Q: The target is adenylate kinase from Nitrososphaerota, possibly just one domain of it, with this sequence: MIVVTGSPGTGKHSVSDVLSGMLGLPVLDINGIASGAGLAGPGGVDTDLLRGQVRGRDGIAVGHLAPYVVDDPEAAVILRRSPYELERVYGGRGYDRAKISENVAAEILGVVAYEALSRYGEAAVQVDSTGRTAQETAEAAGRCMDGAPGDEVDWLGMVHEAGDIGRFFA
The starting binder, a minibinder of 82 residues, is: MTLAEKIEEDHKELIRSTFEKWIKEAEESGDKEKAEELKSALEYVQELLDAPWYVLENHYILPGEGPDGNEFSNKTFLELYR

Here is the predicted structure of the unmutated complex.
């Protein structure tokens, strides 16, 4: 199993579609599986039941919930994206300002990324999708699966240097 | 404490210490407005870091990519958690 995870708007599905073609593996959309099994609701998803839905399958597991339901991936690709790009993505989705700021803040703080890193350790690699196409990002991910170092991101430092802490953490 | 739990605690502590350093620098430079902005931001950051983003009983998911592919609401995660 290959995992592709990351914050909303980092391009998880687009990158997974390219990786699927490169690796000859099916895409397993974790949110789609949860919905199709009737596990999704206003209270969220029971990850123990969802794990039972994905156990023993092979493919590219896509979603921010993947680290809770895939135990021993061959590799985990953690997509990162600039808070400034994400702000534009979320604005295009029609989110109000408070929702945009909270979701961007979560990426700046690495909430999704550090959950995956803590669970997967050396199997996980970060890939920065900022300014890249899905093809370019998938090719970078492929190189990391072959042993290339992942990307390092410091969104908190970037936002502070730009004077934007109050913009995202108000 | 597991290795995973230690990695998470080290990450949270790095963020806290980074803000504390910036607050101290702002105070030492006499920029009271910046220091207060950073203090207020750190309080919010602590709430986000301590939030149970993937809590089993109340599986709160980041808005925009919920389990069904849509937002559960236009509310923030903290509004739903609190």
């Amino acid at each position: 199993m290959i995992v592709v995870t990351g914050s909303p708007g980092t391009g998880k599905h687009s990158v997974s579609d390219v990786l699927s073609g490169m690796l000859g593996l099916p895409v397993l959309d974790i949110n789609g599986i949860a919905s199709g099994a009737g596990l999704a609701g206003p209270g969220g998803v029971d990850t123990d039941l969802l794990r039972g839905q994905v156990r023993g399958r092979d493919g590219i597991a896509v979603g921010h919930l993947a680290p809770y339901v895939v135990d021993d991936p061959e590799a985990a690709v953690i997509l990162r994206r600039s808070p400034y790009e994400l702000e534009r993505v979320y604005g295009g989705r029609g989110y109000d300002r408070a929702k945009i700021s909270e979701n961007v803040a979560a990426e700046i703080l690495g909430v999704v990324a550090y959950e995956a890193l803590s669970r997967y350790g050396e199997a996980a690699v970060q890939v920065d999708s900022t300014g890249r196409t899905a093809q370019e990002t998938a090719e970078a991910a492929g190189r990391c699966m072959d042993g290339a170092p992942g990307d390092e991101v410091d969104w908190l430092g970037m936002v502070h240097e730009a004077g934007d802490i109050g913009r995202f953490f108000a | 404490m597991t290795l995973a739990e230690k990695i998470e605690e080290d990450h949270k502590e790095l963020i806290r210490s980074t803000f504390e350093k910036w607050i101290k620098e702002a105070e030492e430079s006499g920029d009271k407005e910046k220091a207060e902005e950073l203090k207020s931001a750190l309080e919010y950051v602590q709430e986000l870091l301590d939030a149970p983003w993937y809590v089993l009983e109340n599986h709160y998911i980041l808005p925009g990519e919920g389990p069904d592919g849509n937002e559960f609401s236009n509310k923030t995660f903290l509004e739903l958690y609190r």
The structures and the binding outcomes alike come from computation; nothing here has been measured in a lab. Take first a triple mutant, I7Q, E8L and T76W. On the binder's first helix, I7 packs against the target's S118 and E8 sits near the target's E115, a like charge. T76, in a binder loop, packs on the target's A98 and E102. What's the binding verdict on the three together?

A: Indifferent: no real change is predicted, so the starting design stays the incumbent. Q7 only grazes S118, L8 now packs on the target's Y114, and W76 finds no steady partner. The binder also shifts its pose, and three residues on its second helix, A41, L48 and L49, each lose a contact. Removing a like charge may help while the lost packing hurts, but the mutations come together, so their effects can't be separated.

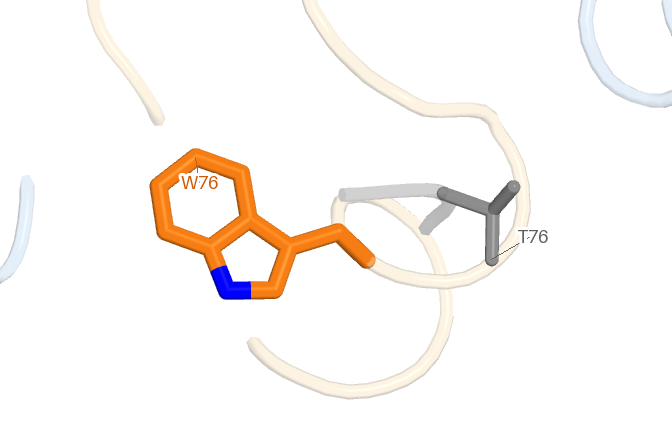
Close-up of the binder's T76W mutation, with the old side chain in gray and the new one in orange; no target residue, which would be blue, is close enough to be drawn. In every panel, a dashed line is a polar contact in that particular model; the text goes by what most predictions agree on, which may be fewer bonds.

Q: Next, a single mutation on helix 1 of the binder: E9K. E9 has no steady contact with the target. Good idea or bad idea for binding?

A: Neither, really. Predicted binding holds steady, and the incumbent is unchanged. K9 has no steady contact either, so reversing the charge probably has little to act on. Elsewhere, the binder's N58 gains a backbone-to-backbone hydrogen bond with the target's T47, while the binder's E71 loses its hydrogen bond and packing with the target's Y95.

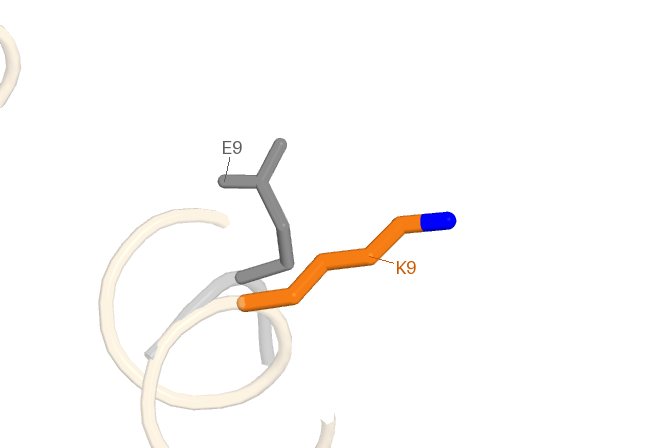
Close-up of the binder's E9K mutation, with no target residue close enough to be drawn.

Q: What about T2S, near the start of the binder chain? T2 lies in a loop and has no steady contact with the target. Does the mutation favour binding or disfavour it?

A: Neither, it seems; the prediction is level and the incumbent stays. S2 keeps the hydroxyl, is slightly smaller, and still meets nothing on the target. The binder's E71 again loses its contacts with Y95, with no visible effect on the ranking.

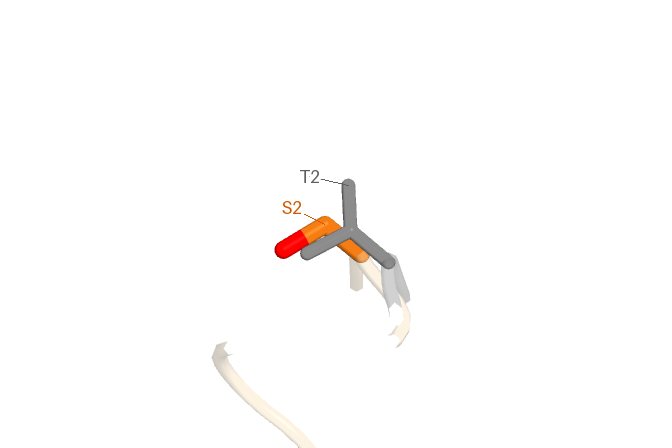
Close-up of the binder's T2S mutation, with no target residue close enough to be drawn.

Q: Now I61V, in the binder loop that follows helix 2. I61 makes slight contact with the target's G44, V45, H64 and L65. Does trimming it cost us anything in binding to the target?

A: No cost; binding is predicted to hold, and the incumbent remains. The shorter V61 no longer has a steady contact, and E71 loses its hydrogen bond to Y95. The likely reason is that both side chains are greasy and the touches given up were light.

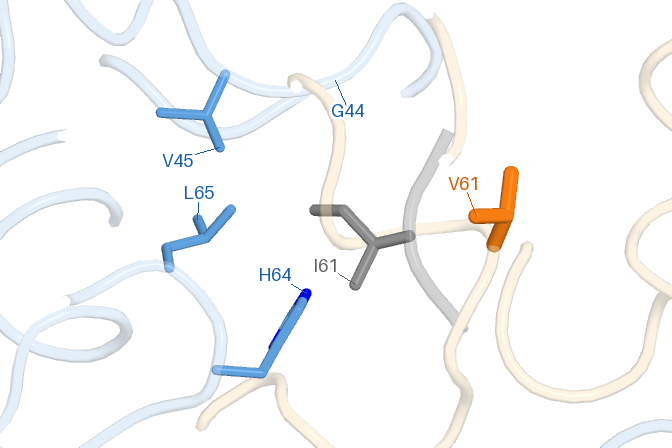
Close-up of the binder's I61V mutation, with target residues G44, V45, H64 and L65.

Q: Further along the same stretch of binder loop is P67, which packs on the target's A40. Would swapping the incumbent for the P67K mutant improve our hit against the target?

A: Yes, an improvement is predicted, and P67K is carried forward as the new incumbent. K67 packs on the target's H13 instead of A40, and the binder settles into a shifted pose. E71 loses both its hydrogen bond and its packing with Y95. One contact is traded for another and more are lost, so the contacts don't really explain the gain.

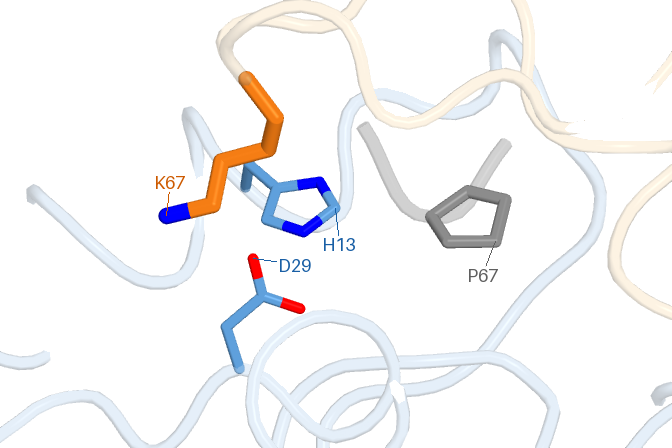
Close-up of the binder's P67K mutation, with target residues H13 and D29.

Q: Position 57 is near the end of the binder's helix 2. There E57 packs on the target's H64 and hydrogen-bonds to it. What's the binding verdict on E57R?

A: Unfavorable: weaker binding is predicted, so the incumbent keeps its glutamate. R57 packs on the target's L65 and Y68 instead. Other binder residues gain contacts: F19 with F169, E37 with the backbone of G166, and L56 with V111. L49, though, loses its packing on L109. Perhaps the new contacts don't make up for the lost hydrogen bond to H64, a residue that an acidic side chain suits better than a basic one.

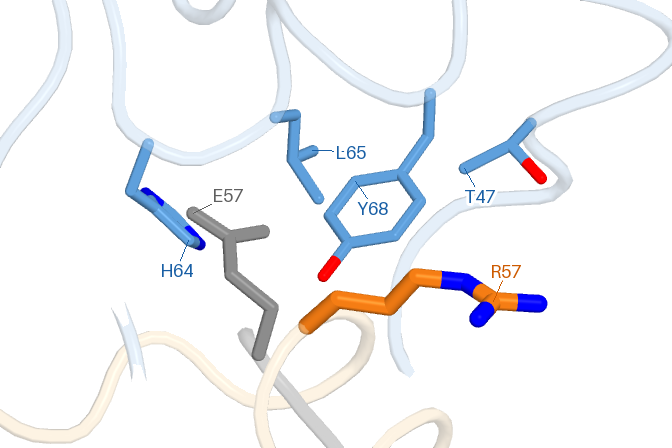
Close-up of the binder's E57R mutation, with target residues T47, H64, L65 and Y68.

Q: On helix 1 of the binder, W22 packs on four target residues: L156, G157, H160 and I165. The mutation is W22S. Good idea or bad idea for binding?

A: Bad idea; predicted binding drops by a large margin, and W22 stays in the incumbent. With S22 the model no longer settles on a trustworthy placement for the binder, so there are no new contacts to read. A small polar side chain probably can't replace the broad aromatic surface that covers this greasy patch.

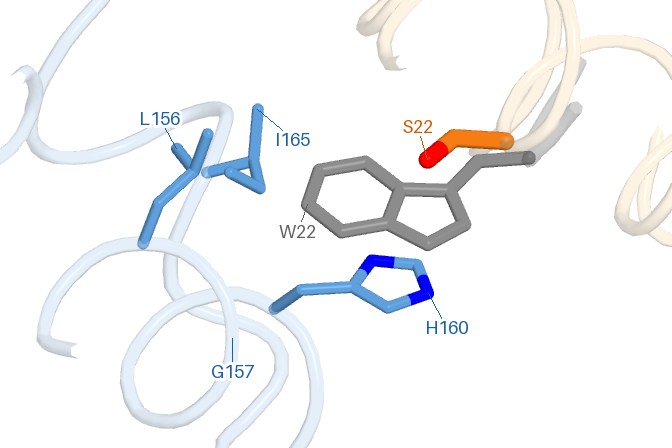
Close-up of the binder's W22S mutation, with target residues L156, G157, H160 and I165.

Q: Also on helix 1, I15 packs on the target's L109. Does I15P favour binding or disfavour it?

A: It disfavours it, by prediction, and the incumbent is unchanged. P15 still packs on L109, and the binder's E8 is no longer close to the like-charged E115, so the contact list alone doesn't show the harm. A likely cause is the helix itself: proline has no backbone N-H to give to a helical hydrogen bond, and position 15 is well inside the helix.

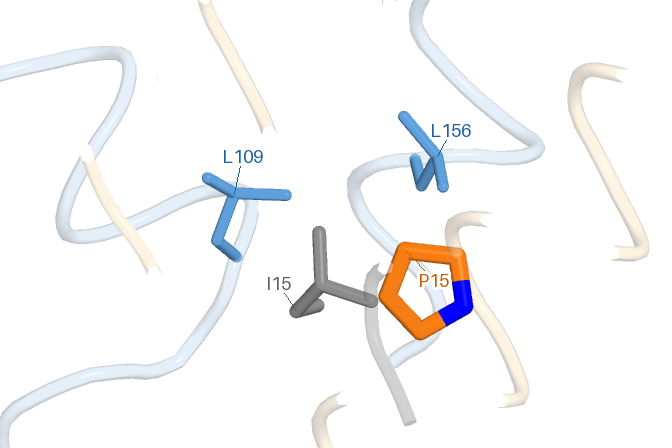
Close-up of the binder's I15P mutation, with target residues L109 and L156.

Q: Near the start of helix 1, the binder's A4 only brushes the target's R119. Does A4Y cost us anything in binding to the target?

A: Yes, some binding is predicted to be lost, so A4 stays. Y4 actually makes more contact, packing on both S118 and R119. More touching doesn't bring a better ranking here. The bulky ring may be hard to fit at this edge, though the contacts alone don't settle it.

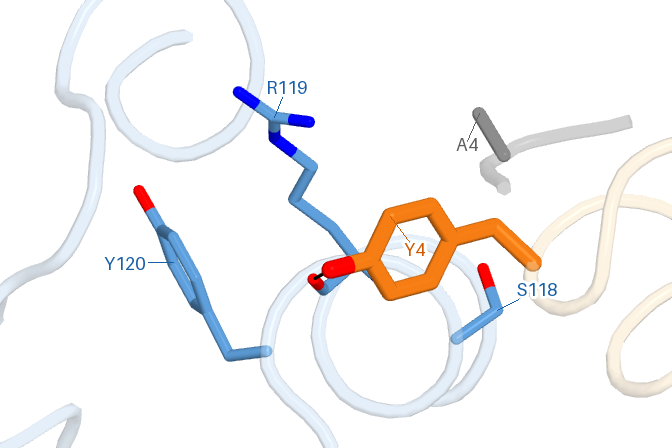
Close-up of the binder's A4Y mutation, with target residues S118, R119 and Y120.

Q: Back to W22 on the binder, still packed on L156, G157, H160 and I165 of the target. This time the mutation is W22N. Would swapping the incumbent for this mutant improve our hit?

A: No, a setback, and a large one by prediction. The incumbent stays. As with serine, the model loses any dependable placement for the binder. Asparagine is bigger than serine but still polar and far smaller than tryptophan, so the inference is the same: this site needs a large, greasy, aromatic side chain.

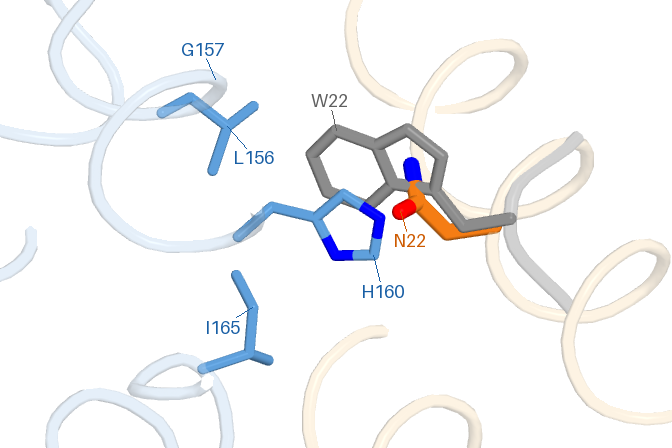
Close-up of the binder's W22N mutation, with target residues L156, G157, H160 and I165.

Q: In the loop after the binder's helix 2, H59 lightly touches the target's P42. What's the binding verdict on H59M?

A: Unfavorable: weaker binding is expected, and the incumbent keeps H59. M59 has no steady contact, and the pose shifts. The neighbouring Y60 of the binder gains packing on the target's H64 and L65, but that doesn't rescue the ranking. Losing one light touch hardly explains the drop; the loss of a polar ring in this loop may contribute.

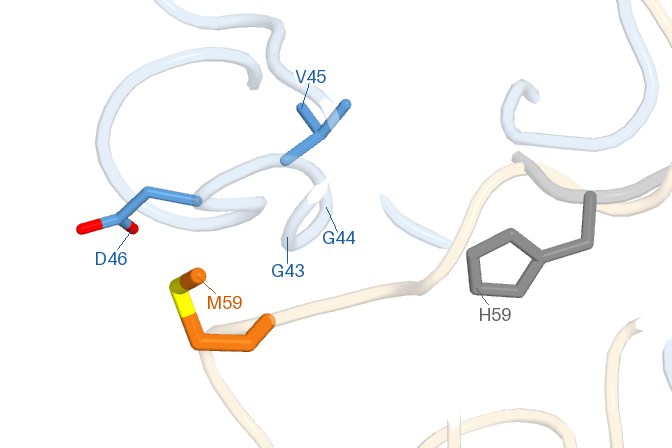
Close-up of the binder's H59M mutation, with target residues G43, G44, V45 and D46.

Q: On helix 1 of the binder, T18 just grazes the target's L156. The mutation is T18I. Good idea or bad idea for binding?

A: Good idea: predicted affinity rises, and T18I joins P67K in the new incumbent. I18 now packs properly on L156, and the side chain of the binder's E37 gains a hydrogen bond to the backbone of G166. The likely reason is simple: a greasy side chain suits a leucine better than a partly polar one does.

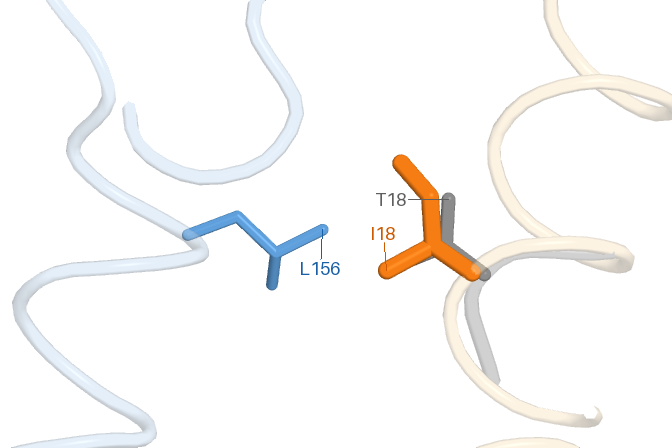
Close-up of the binder's T18I mutation, with target residue L156.

Q: Now another triple mutant: A4S, Y60R and K67G. All three binder residues make only light contact, A4 with the target's Y68, E115 and R119, Y60 with P8 and N31, and K67 with H13. Does the set favour binding or disfavour it?

A: It disfavours it, according to the prediction, so none of the three is carried forward. S4 still brushes Y68 and E115, G67 still brushes H13, and R60 moves to a light touch on the target's K99. The binder's L14 also loses its packing on Y114. Placing arginine by a lysine of like charge may hurt, but nothing here isolates it from the other two mutations.

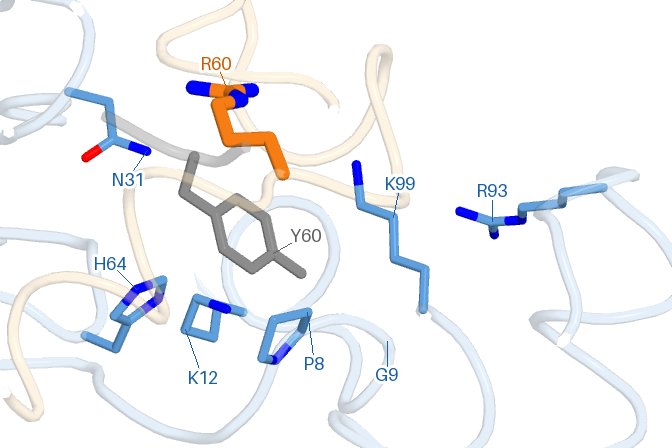
Close-up of the binder's Y60R mutation, with target residues P8, G9, K12, N31, H64, R93 and K99.

Q: One more set of three: P52F, K67G and T76S. On the binder's helix 2, P52 has no steady contact. K67 lightly touches the target's H13, and T76 packs on A98, K99 and E102. Does this set cost us anything in binding to the target?

A: No, it is predicted to gain binding, and all three mutations enter the new incumbent alongside T18I, with glycine replacing lysine at 67. F52 packs on the target's E102, A105, A106, L109 and V111. S76 hydrogen-bonds to E102, and G67 only brushes Y95 and K99. The pose shifts, giving the binder's H11, L48 and W53 new packing on L109, F169 and Y114 respectively, while I7 and L14 lose some. The large aromatic F52 on a mostly greasy patch is a plausible contributor, but the set doesn't prove it.

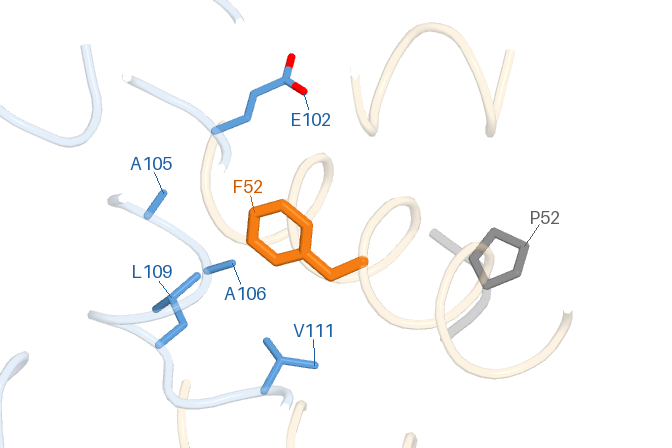
Close-up of the binder's P52F mutation, with target residues E102, A105, A106, L109 and V111.

Q: Also on the binder's helix 2, Y44 packs on the target's F169. Would swapping the incumbent for the Y44I mutant improve our hit against the target?

A: No, it's a lateral change by prediction, and Y44 stays. I44 packs on F169 and also on A170, while the backbone of the binder's G66 loses a hydrogen bond to Y95. Either greasy surface seems able to cover F169.

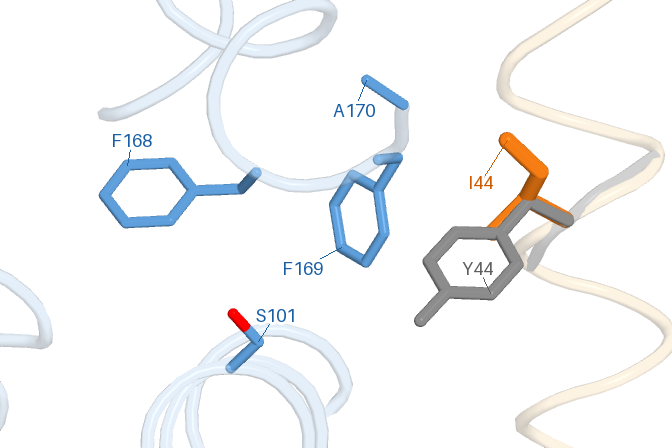
Close-up of the binder's Y44I mutation, with target residues S101, F168, F169 and A170.

Q: And D10T, on helix 1 of the binder, where D10 barely meets the target's Y114? What's the binding verdict?

A: Indifferent: no real change is predicted, and the incumbent keeps D10. T10 touches Y114 just as lightly, and G66 again loses its backbone hydrogen bond to Y95. With so little contact before or after, the side chain's charge probably matters little here.

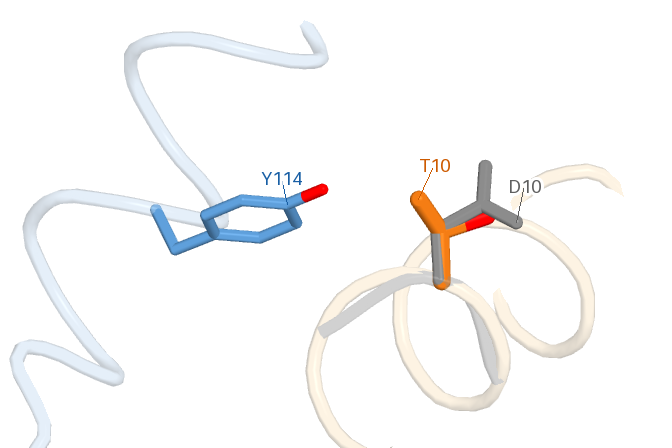
Close-up of the binder's D10T mutation, with target residue Y114.

Q: Which design ends up as the overall best?

A: The mutant carrying T18I, P52F, P67G and T76S. It is predicted to bind far better than the starting design, with a confidently modelled interface. Its sequence is: MTLAEKIEEDHKELIRSIFEKWIKEAEESGDKEKAEELKSALEYVQELLDAFWYVLENHYILPGEGGDGNEFSNKSFLELYR

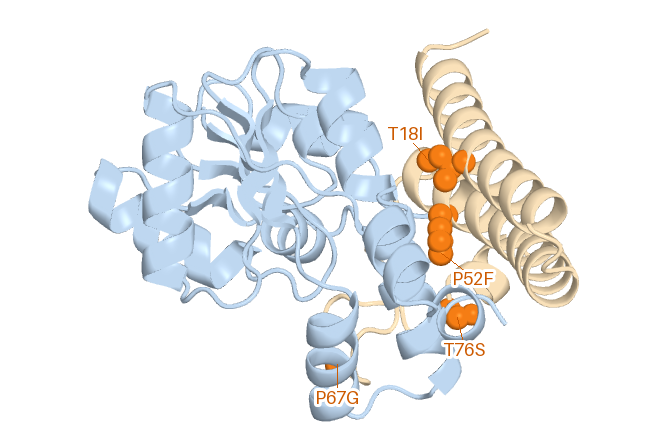
The whole final complex, with the target in pale blue, the binder in pale orange, and the side chains that differ from the start as orange spheres.

Q: So what does this target want from a binder?

A: The predictions favor a greasy face on two helices, plus a loop that supplies polar contacts.

On helix 1, W22 is the clearest anchor. It covers L156, G157, H160 and I165, and both small polar replacements are predicted to be severe losses, so keep a large aromatic there. Position 18 favors isoleucine over threonine against L156. I15 packs on L109, and proline should be kept out of that helix. At position 4, tyrosine is disfavoured despite its added contact; serine appears only within a losing set, so its own effect is unknown.

On helix 2, V45, L48, L49, F52 and W53 cover a greasy stretch that includes L109, V111 and F169. F52 looks valuable but was never tested alone. Position 44 accepts tyrosine or isoleucine. At position 57, glutamate is favored over arginine.

In the loop, E65 forms a salt bridge with K12, a good match of opposite charges, though no mutation tests it. H59 is favored over methionine. Arginine at 60 is a doubtful choice near K99, but it was tried only in company. S76 hydrogen-bonds to E102, again without a test of its own. Position 67 remains open: lysine beats proline, while glycine appears in one losing set and one winning set.

Positions 2, 9 and 10 barely meet the target, and the single changes tried there make no predicted difference. Effort is better spent on side chains that face the target, matching grease with grease and charge with opposite charge, and remembering that extra contact alone doesn't guarantee a better prediction.